# A minibinder against an arginine-rich helical surface

Arginine dominates this site on the LmrA/YxaF-like C-terminal domain-containing protein, a transcriptional regulator from Micrococcales. Its long, positively charged side chain offers both a salt-bridge partner and a surface to pack against. All structures and binding effects described here were computed, not measured.

Target sequence: MKEVIEARAEALLSQQRRRLARVESLRGLELWRDELVERNALRNGAYGCPLGALANEIADHDEDTRKVIAAHFDAWLQLLTDAIEELKKRGVLIPSAEAHALATGLLAALQGGYLLAKTARDVRPMRVVLDMAIAQVRAYSTESNSA

Starting binder, 94 residues: GDSDEMSEEEREQQQRQQRRGSDEVEEEFIRMLNSAAEDDDDAEEYAEIMLEDLEADLKQDGGEMTEEEKEAYKAVIMALRRMLMELAMKDDHS

Each mutant was made from the baseline, the best design up to that point. Mutations always refer to the binder.

## 1. M32E + E45V + D57I

Met32, in the binder's first helix, lay against target Leu31, Asp34 and Glu38. In its second helix, Glu45 rested on target Arg22 and Asp57 paired with target Arg39. Predicted binding was reduced, and the starting design remained the baseline. Neither Glu32 nor Val45 kept a steady contact, and Ile57 only packed against Arg39. Lost packing, a lost salt bridge and a new acid near target acids may all have contributed.

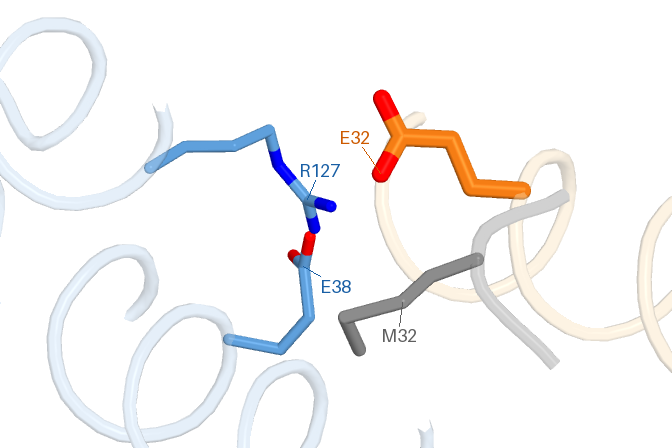
M32E with target Glu38 and Arg127, the old binder overlaid on the new pose; the old side chain is gray, the new one orange and target residues blue. The close-ups each come from a single predicted structure, whose polar contacts are dashed; a bond that most other predictions lack is treated as absent in the text.

## 2. I49E

Binder Ile49, in the second helix, packed against target Arg22. The mutant came out ahead in the prediction and became the baseline. Glu49 leaned on target Arg18 and formed a salt bridge and a backbone hydrogen bond with Arg19. A carboxylate probably suited this positive cluster better than a hydrocarbon, although surrounding contacts also shifted.

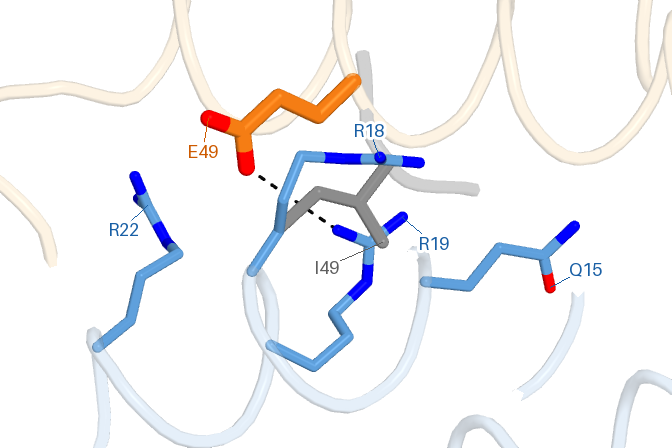
I49E with target Gln15, Arg18, Arg19 and Arg22.

## 3. D53N

One helical turn along, binder Asp53 touched target Gln15 and paired with Arg18 and Arg19, but also sat near the like-charged Glu35. Predicted binding was essentially unchanged, so Asp53 stayed. Asn53 gave up the salt bridges, hydrogen-bonded to Glu35 and packed against Gln15 and Arg39. Relief of repulsion may have offset the lost attraction.

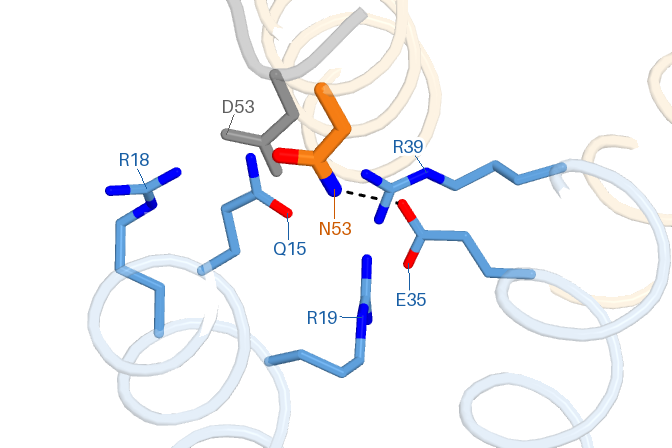
D53N with target Gln15, Arg18, Arg19, Glu35 and Arg39.

## 4. E69K

Glu69, in the binder's third helix, lay along target Arg43 and formed a salt bridge with it. The mutation was predicted to destabilize the complex severely and was discarded. No reliable binding arrangement emerged, plausibly because lysine turned an attraction into a repulsion.

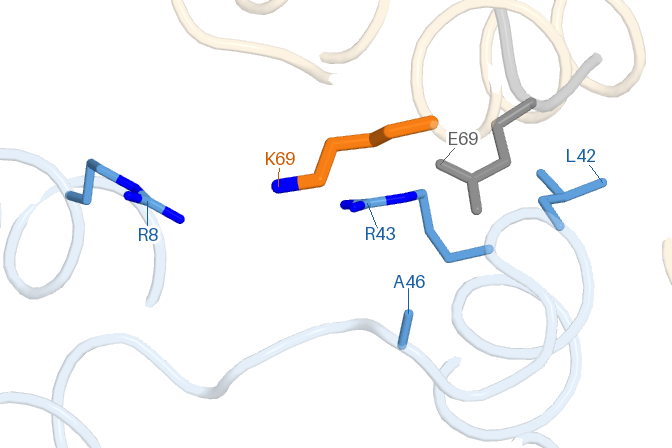
E69K overlaid on the earlier pose, with target Arg8, Leu42, Arg43 and Ala46.

## 5. Q18S

Binder Gln18, in the first helix, had no persistent partner on the target. The prediction was about the same with serine, and the baseline stood. Ser18 also stayed out of contact, suggesting that this position contributed little.

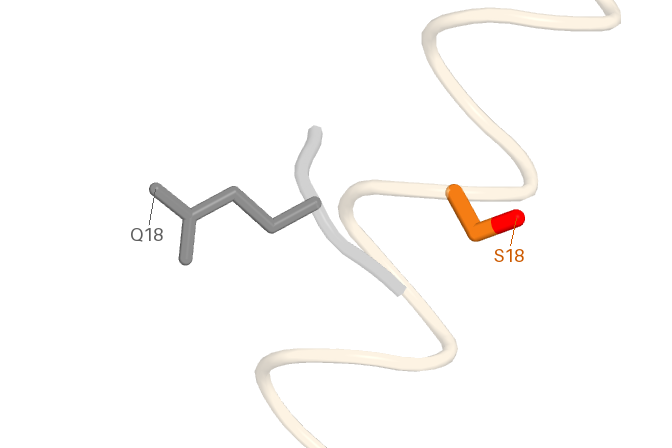
Q18S, with the old binder overlaid on the new pose and no target residue near enough to draw.

## 6. V25A

In the same helix, binder Val25 packed against target Ala41 and Leu42. Shortening it left predicted binding largely unchanged, and valine was retained. Ala25 reached both residues, so a small nonpolar group apparently sufficed.

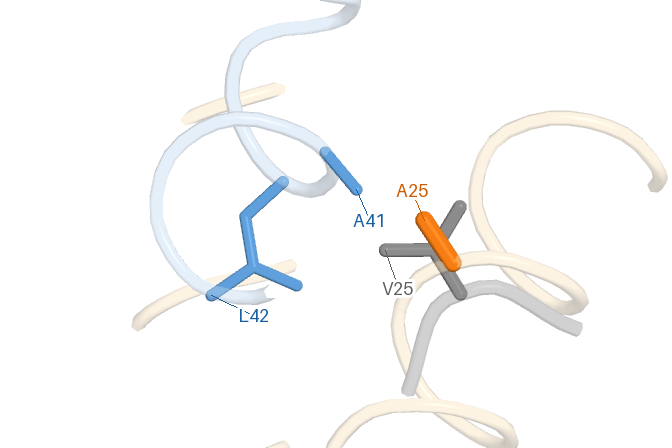
V25A with target Ala41 and Leu42.

## 7. Y46R

The ring of binder Tyr46, in the second helix, rested on target Arg22. This mutant came out level in the prediction and was not adopted. Arg46 paired with target Glu35 but brought positive charge close to Arg19 and Arg22, while binder Asp40 and Asp53 each lost a salt bridge. Gains and losses seem to have cancelled.

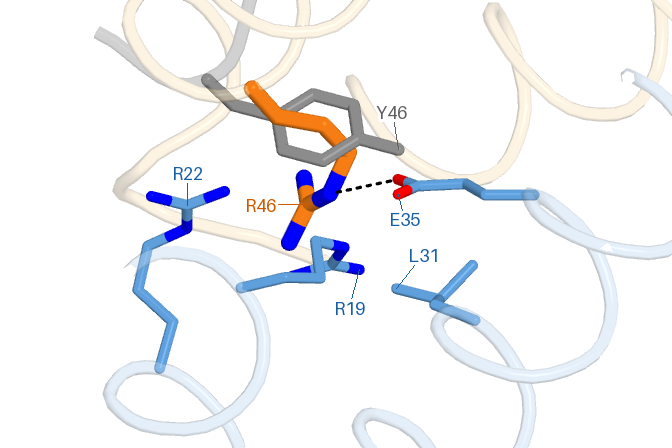
Y46R with target Arg19, Arg22, Leu31 and Glu35.

## 8. Q14Y + G21Q + L54I

Gln14 and Gly21, in the binder's first helix, made no steady target contact, while Leu54 in the second packed against target Arg39. Predicted binding was improved, and all three mutations entered the baseline. Tyr14 and Gln21 stayed clear of the target, and Ile54 only grazed Arg39, so their own contacts did not explain the gain. The effect may have been indirect: binder Asp57 now packed against and hydrogen-bonded to target Tyr47, and binder Tyr46 reached target Arg19.

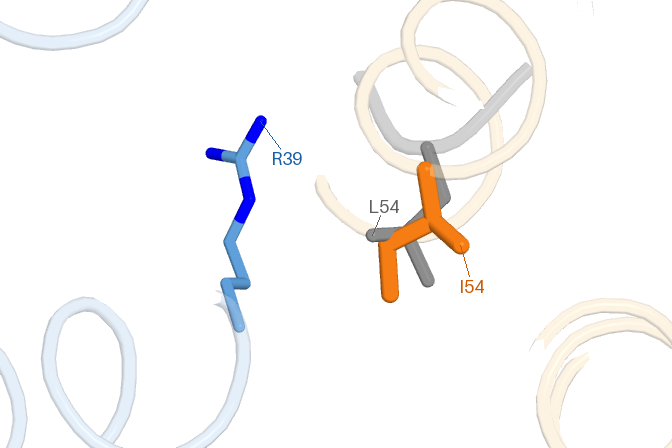
L54I with target Arg39.

## 9. D61E

Asp61, late in the binder's second helix, formed a salt bridge with target Arg8. The mutation was expected to reduce affinity sharply and was rejected. The model could no longer place the binder with confidence. Glutamate keeps the charge and adds just one methylene, so reach or local geometry may matter here, though the cause remained uncertain.

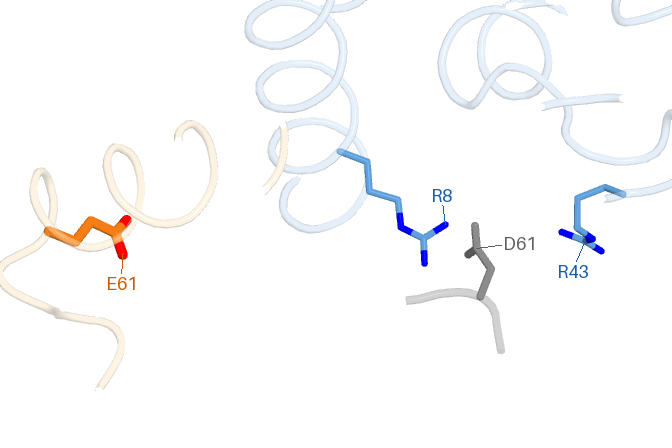
D61E overlaid on the earlier pose, with target Arg8 and Arg43.

## 10. E28R + Y46F + D57Q

Binder Glu28, in the first helix, sat near the target acids Asp34 and Glu38. Tyr46 lay on target Arg19 and Arg22, and Asp57 bonded to target Arg39 and Tyr47. The mutant came out behind in the prediction, leaving the baseline in place. Arg28 gained a salt bridge to Glu38, but Phe46 touched only Arg22, and Gln57 kept its packing without either polar bond. These losses may have outweighed the new charge pair.

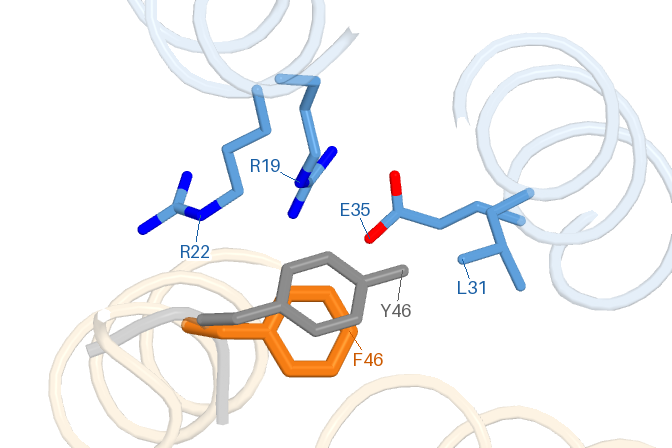
Y46F with target Arg19, Arg22, Leu31 and Glu35.

## 11. E45V + M50L + E69L

In the binder's second helix, Glu45 paired with target Arg22 and Met50 packed against target Glu35. Glu69 bonded to target Arg43 and Asn44. Predicted binding was greatly reduced, and the set was dropped. No dependable pose was found. Valine and leucine cannot replace the polar bonds of two glutamates, a likely cost, though no single mutation could be blamed.

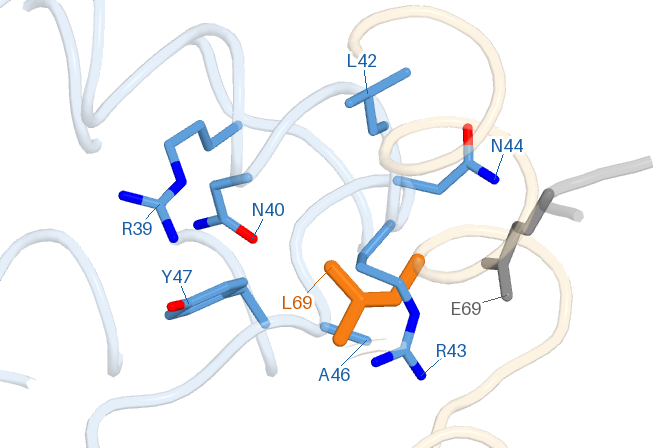
E69L overlaid on the earlier pose, with target Arg39, Asn40, Leu42, Arg43, Asn44, Ala46 and Tyr47.

## 12. D39S + E49R + A72S

Binder Asp39, ending the first helix, brushed target Arg27, and Ala72, in the third, brushed target Leu42. Glu49 now paired with both Arg19 and Arg22 of the target. The combination was predicted to destabilize the complex and was not kept. Both serines remained marginal. Arg49 found target Glu35 but lost the earlier salt bridges and faced the like-charged Arg19, making charge reversal the likeliest cause.

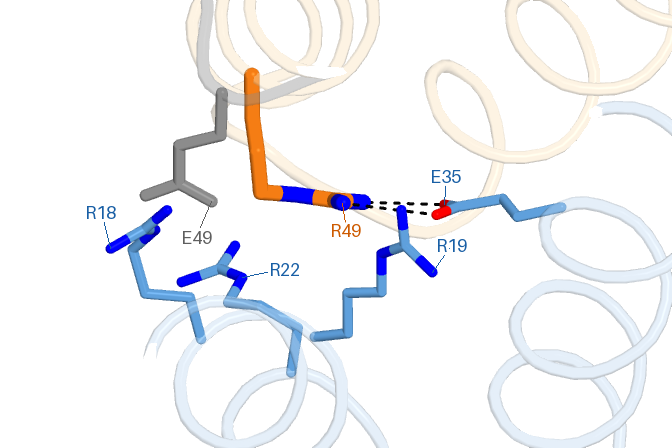
E49R with target Arg18, Arg19, Arg22 and Glu35.

## 13. M32W + S35D + Y73D

Binder Met32 lay against target Leu31, Asp34, Glu35 and Glu38, and nearby Ser35 hydrogen-bonded to target Arg27. Tyr73, in the binder's third helix, covered target Leu42 and Arg43. The mutant fell far behind in the prediction and was set aside. Its position on the target was unresolved. A rigid indole may have crowded the methionine's site, and Asp73 could hardly replace a ring's packing, but these effects were not separated.

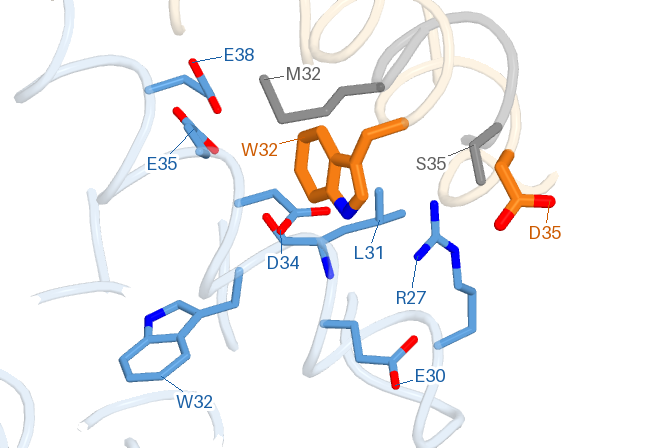
M32W and S35D overlaid on the earlier pose, with target Arg27, Glu30, Leu31, Trp32, Asp34, Glu35 and Glu38.

## 14. Q21M + D39H + E69Q

Binder Gln21 had no steady partner, Asp39 skimmed target Arg27, and Glu69 engaged target Arg43 and Asn44. Together the mutations were expected to enhance affinity, and they were carried forward. Met21 lightly touched Asn44, and His39 packed against Arg27. Gln69 lost the salt bridge but kept the packing and the bond to Asn44, adding a hydrogen bond to the Arg43 backbone. Credit could not be divided, but position 69 apparently did not need a negative charge.

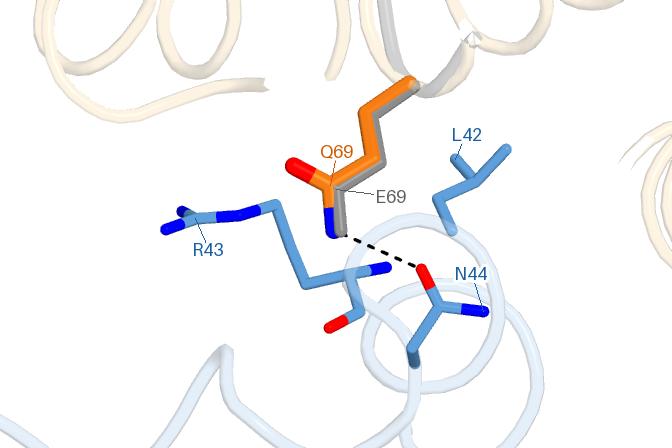
E69Q with target Leu42, Arg43 and Asn44.

## 15. D40Y

Asp40, in the loop after the binder's first helix, made glancing contact with target Arg22. Predicted binding did not change appreciably, and aspartate remained. Tyr40 packed against target Arg22 and Leu31, but binder Met32 left Leu31 and Ser35 lost its bond to target Arg27. The ring seemed to trade one set of contacts for another.

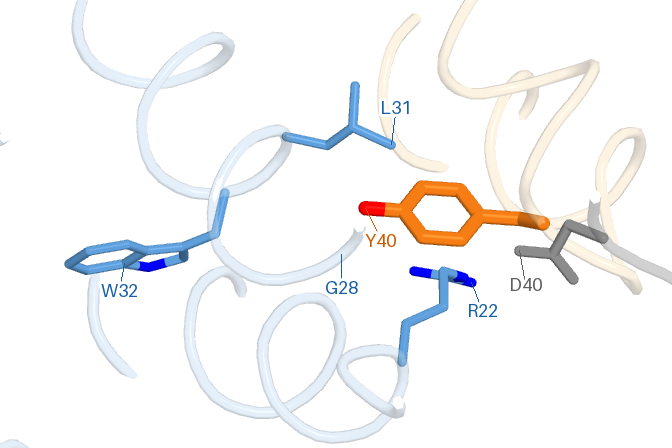
D40Y with target Arg22, Gly28, Leu31 and Trp32.

## 16. Y14R + E28D + D57H

Binder Tyr14 had no lasting target contact, Glu28 lay against target Glu38, and Asp57 bonded to target Arg39 and Tyr47. A large drop in affinity was predicted, and the baseline was kept. The mutant yielded no trustworthy complex. Removing the Asp57 carboxylate was a plausible cause, though the other mutations may have contributed.

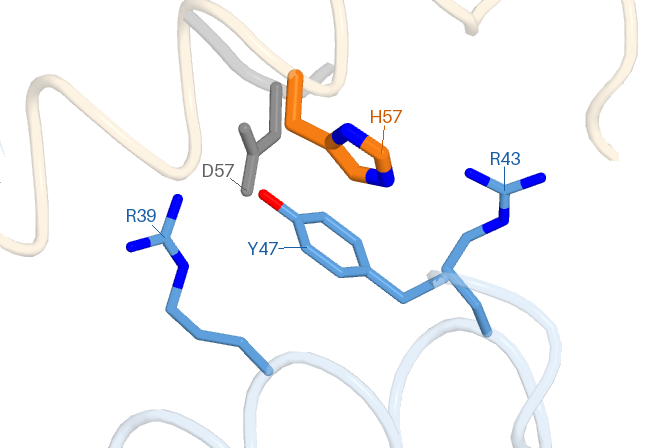
D57H overlaid on the earlier pose, with target Arg39, Arg43 and Tyr47.

## What the target wants from a binder

The best design was mutant 14, carrying Q14Y + G21M + D39H + I49E + L54I + E69Q relative to the start. Its predicted binding was greatly improved, and its interface was modelled with confidence.

Final binder: GDSDEMSEEEREQYQRQQRRMSDEVEEEFIRMLNSAAEHDDDAEEYAEEMLEDIEADLKQDGGEMTEEQKEAYKAVIMALRRMLMELAMKDDHS

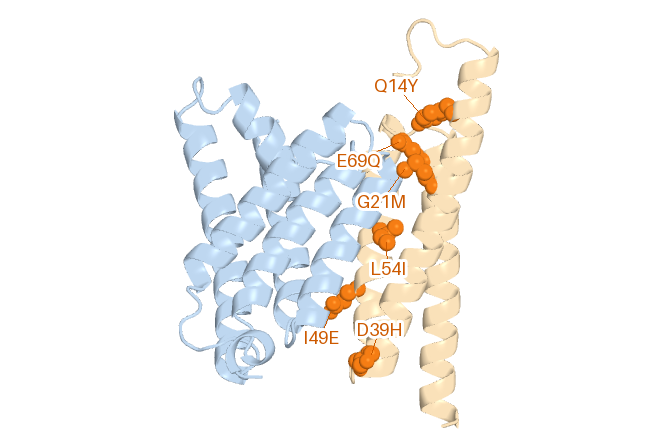
The final complex, with the target pale blue, the binder pale orange and side chains that differ from the start as orange spheres.

The predictions favored acids along the binder's second helix, facing the target's arginines: Glu45 at Arg22, Glu49 at Arg19 and Arg22, Asp57 at Arg39 and Tyr47, and Asp61 at Arg8. Glu49 was the only gain traced to a single mutation. Every mutant replacing Asp57 came out behind, though always with other mutations present. Position 53, between opposite charges, accepted aspartate or asparagine.

Packing in the modelled complex came from binder Phe29, Met32, Tyr46, Met50, Met65 and Tyr73, with Phe29 and Tyr73 flanking target Leu42. A small nonpolar residue sufficed at position 25, and position 69 suited glutamate or glutamine, able to hydrogen-bond around target Arg43 and Asn44.

The predictions argued against lysine at 69, glutamate at 61 and, less directly, arginine at 49 or nonpolar replacements for the interface acids. A new salt bridge or aromatic contact brought no predicted gain when existing contacts were lost in exchange.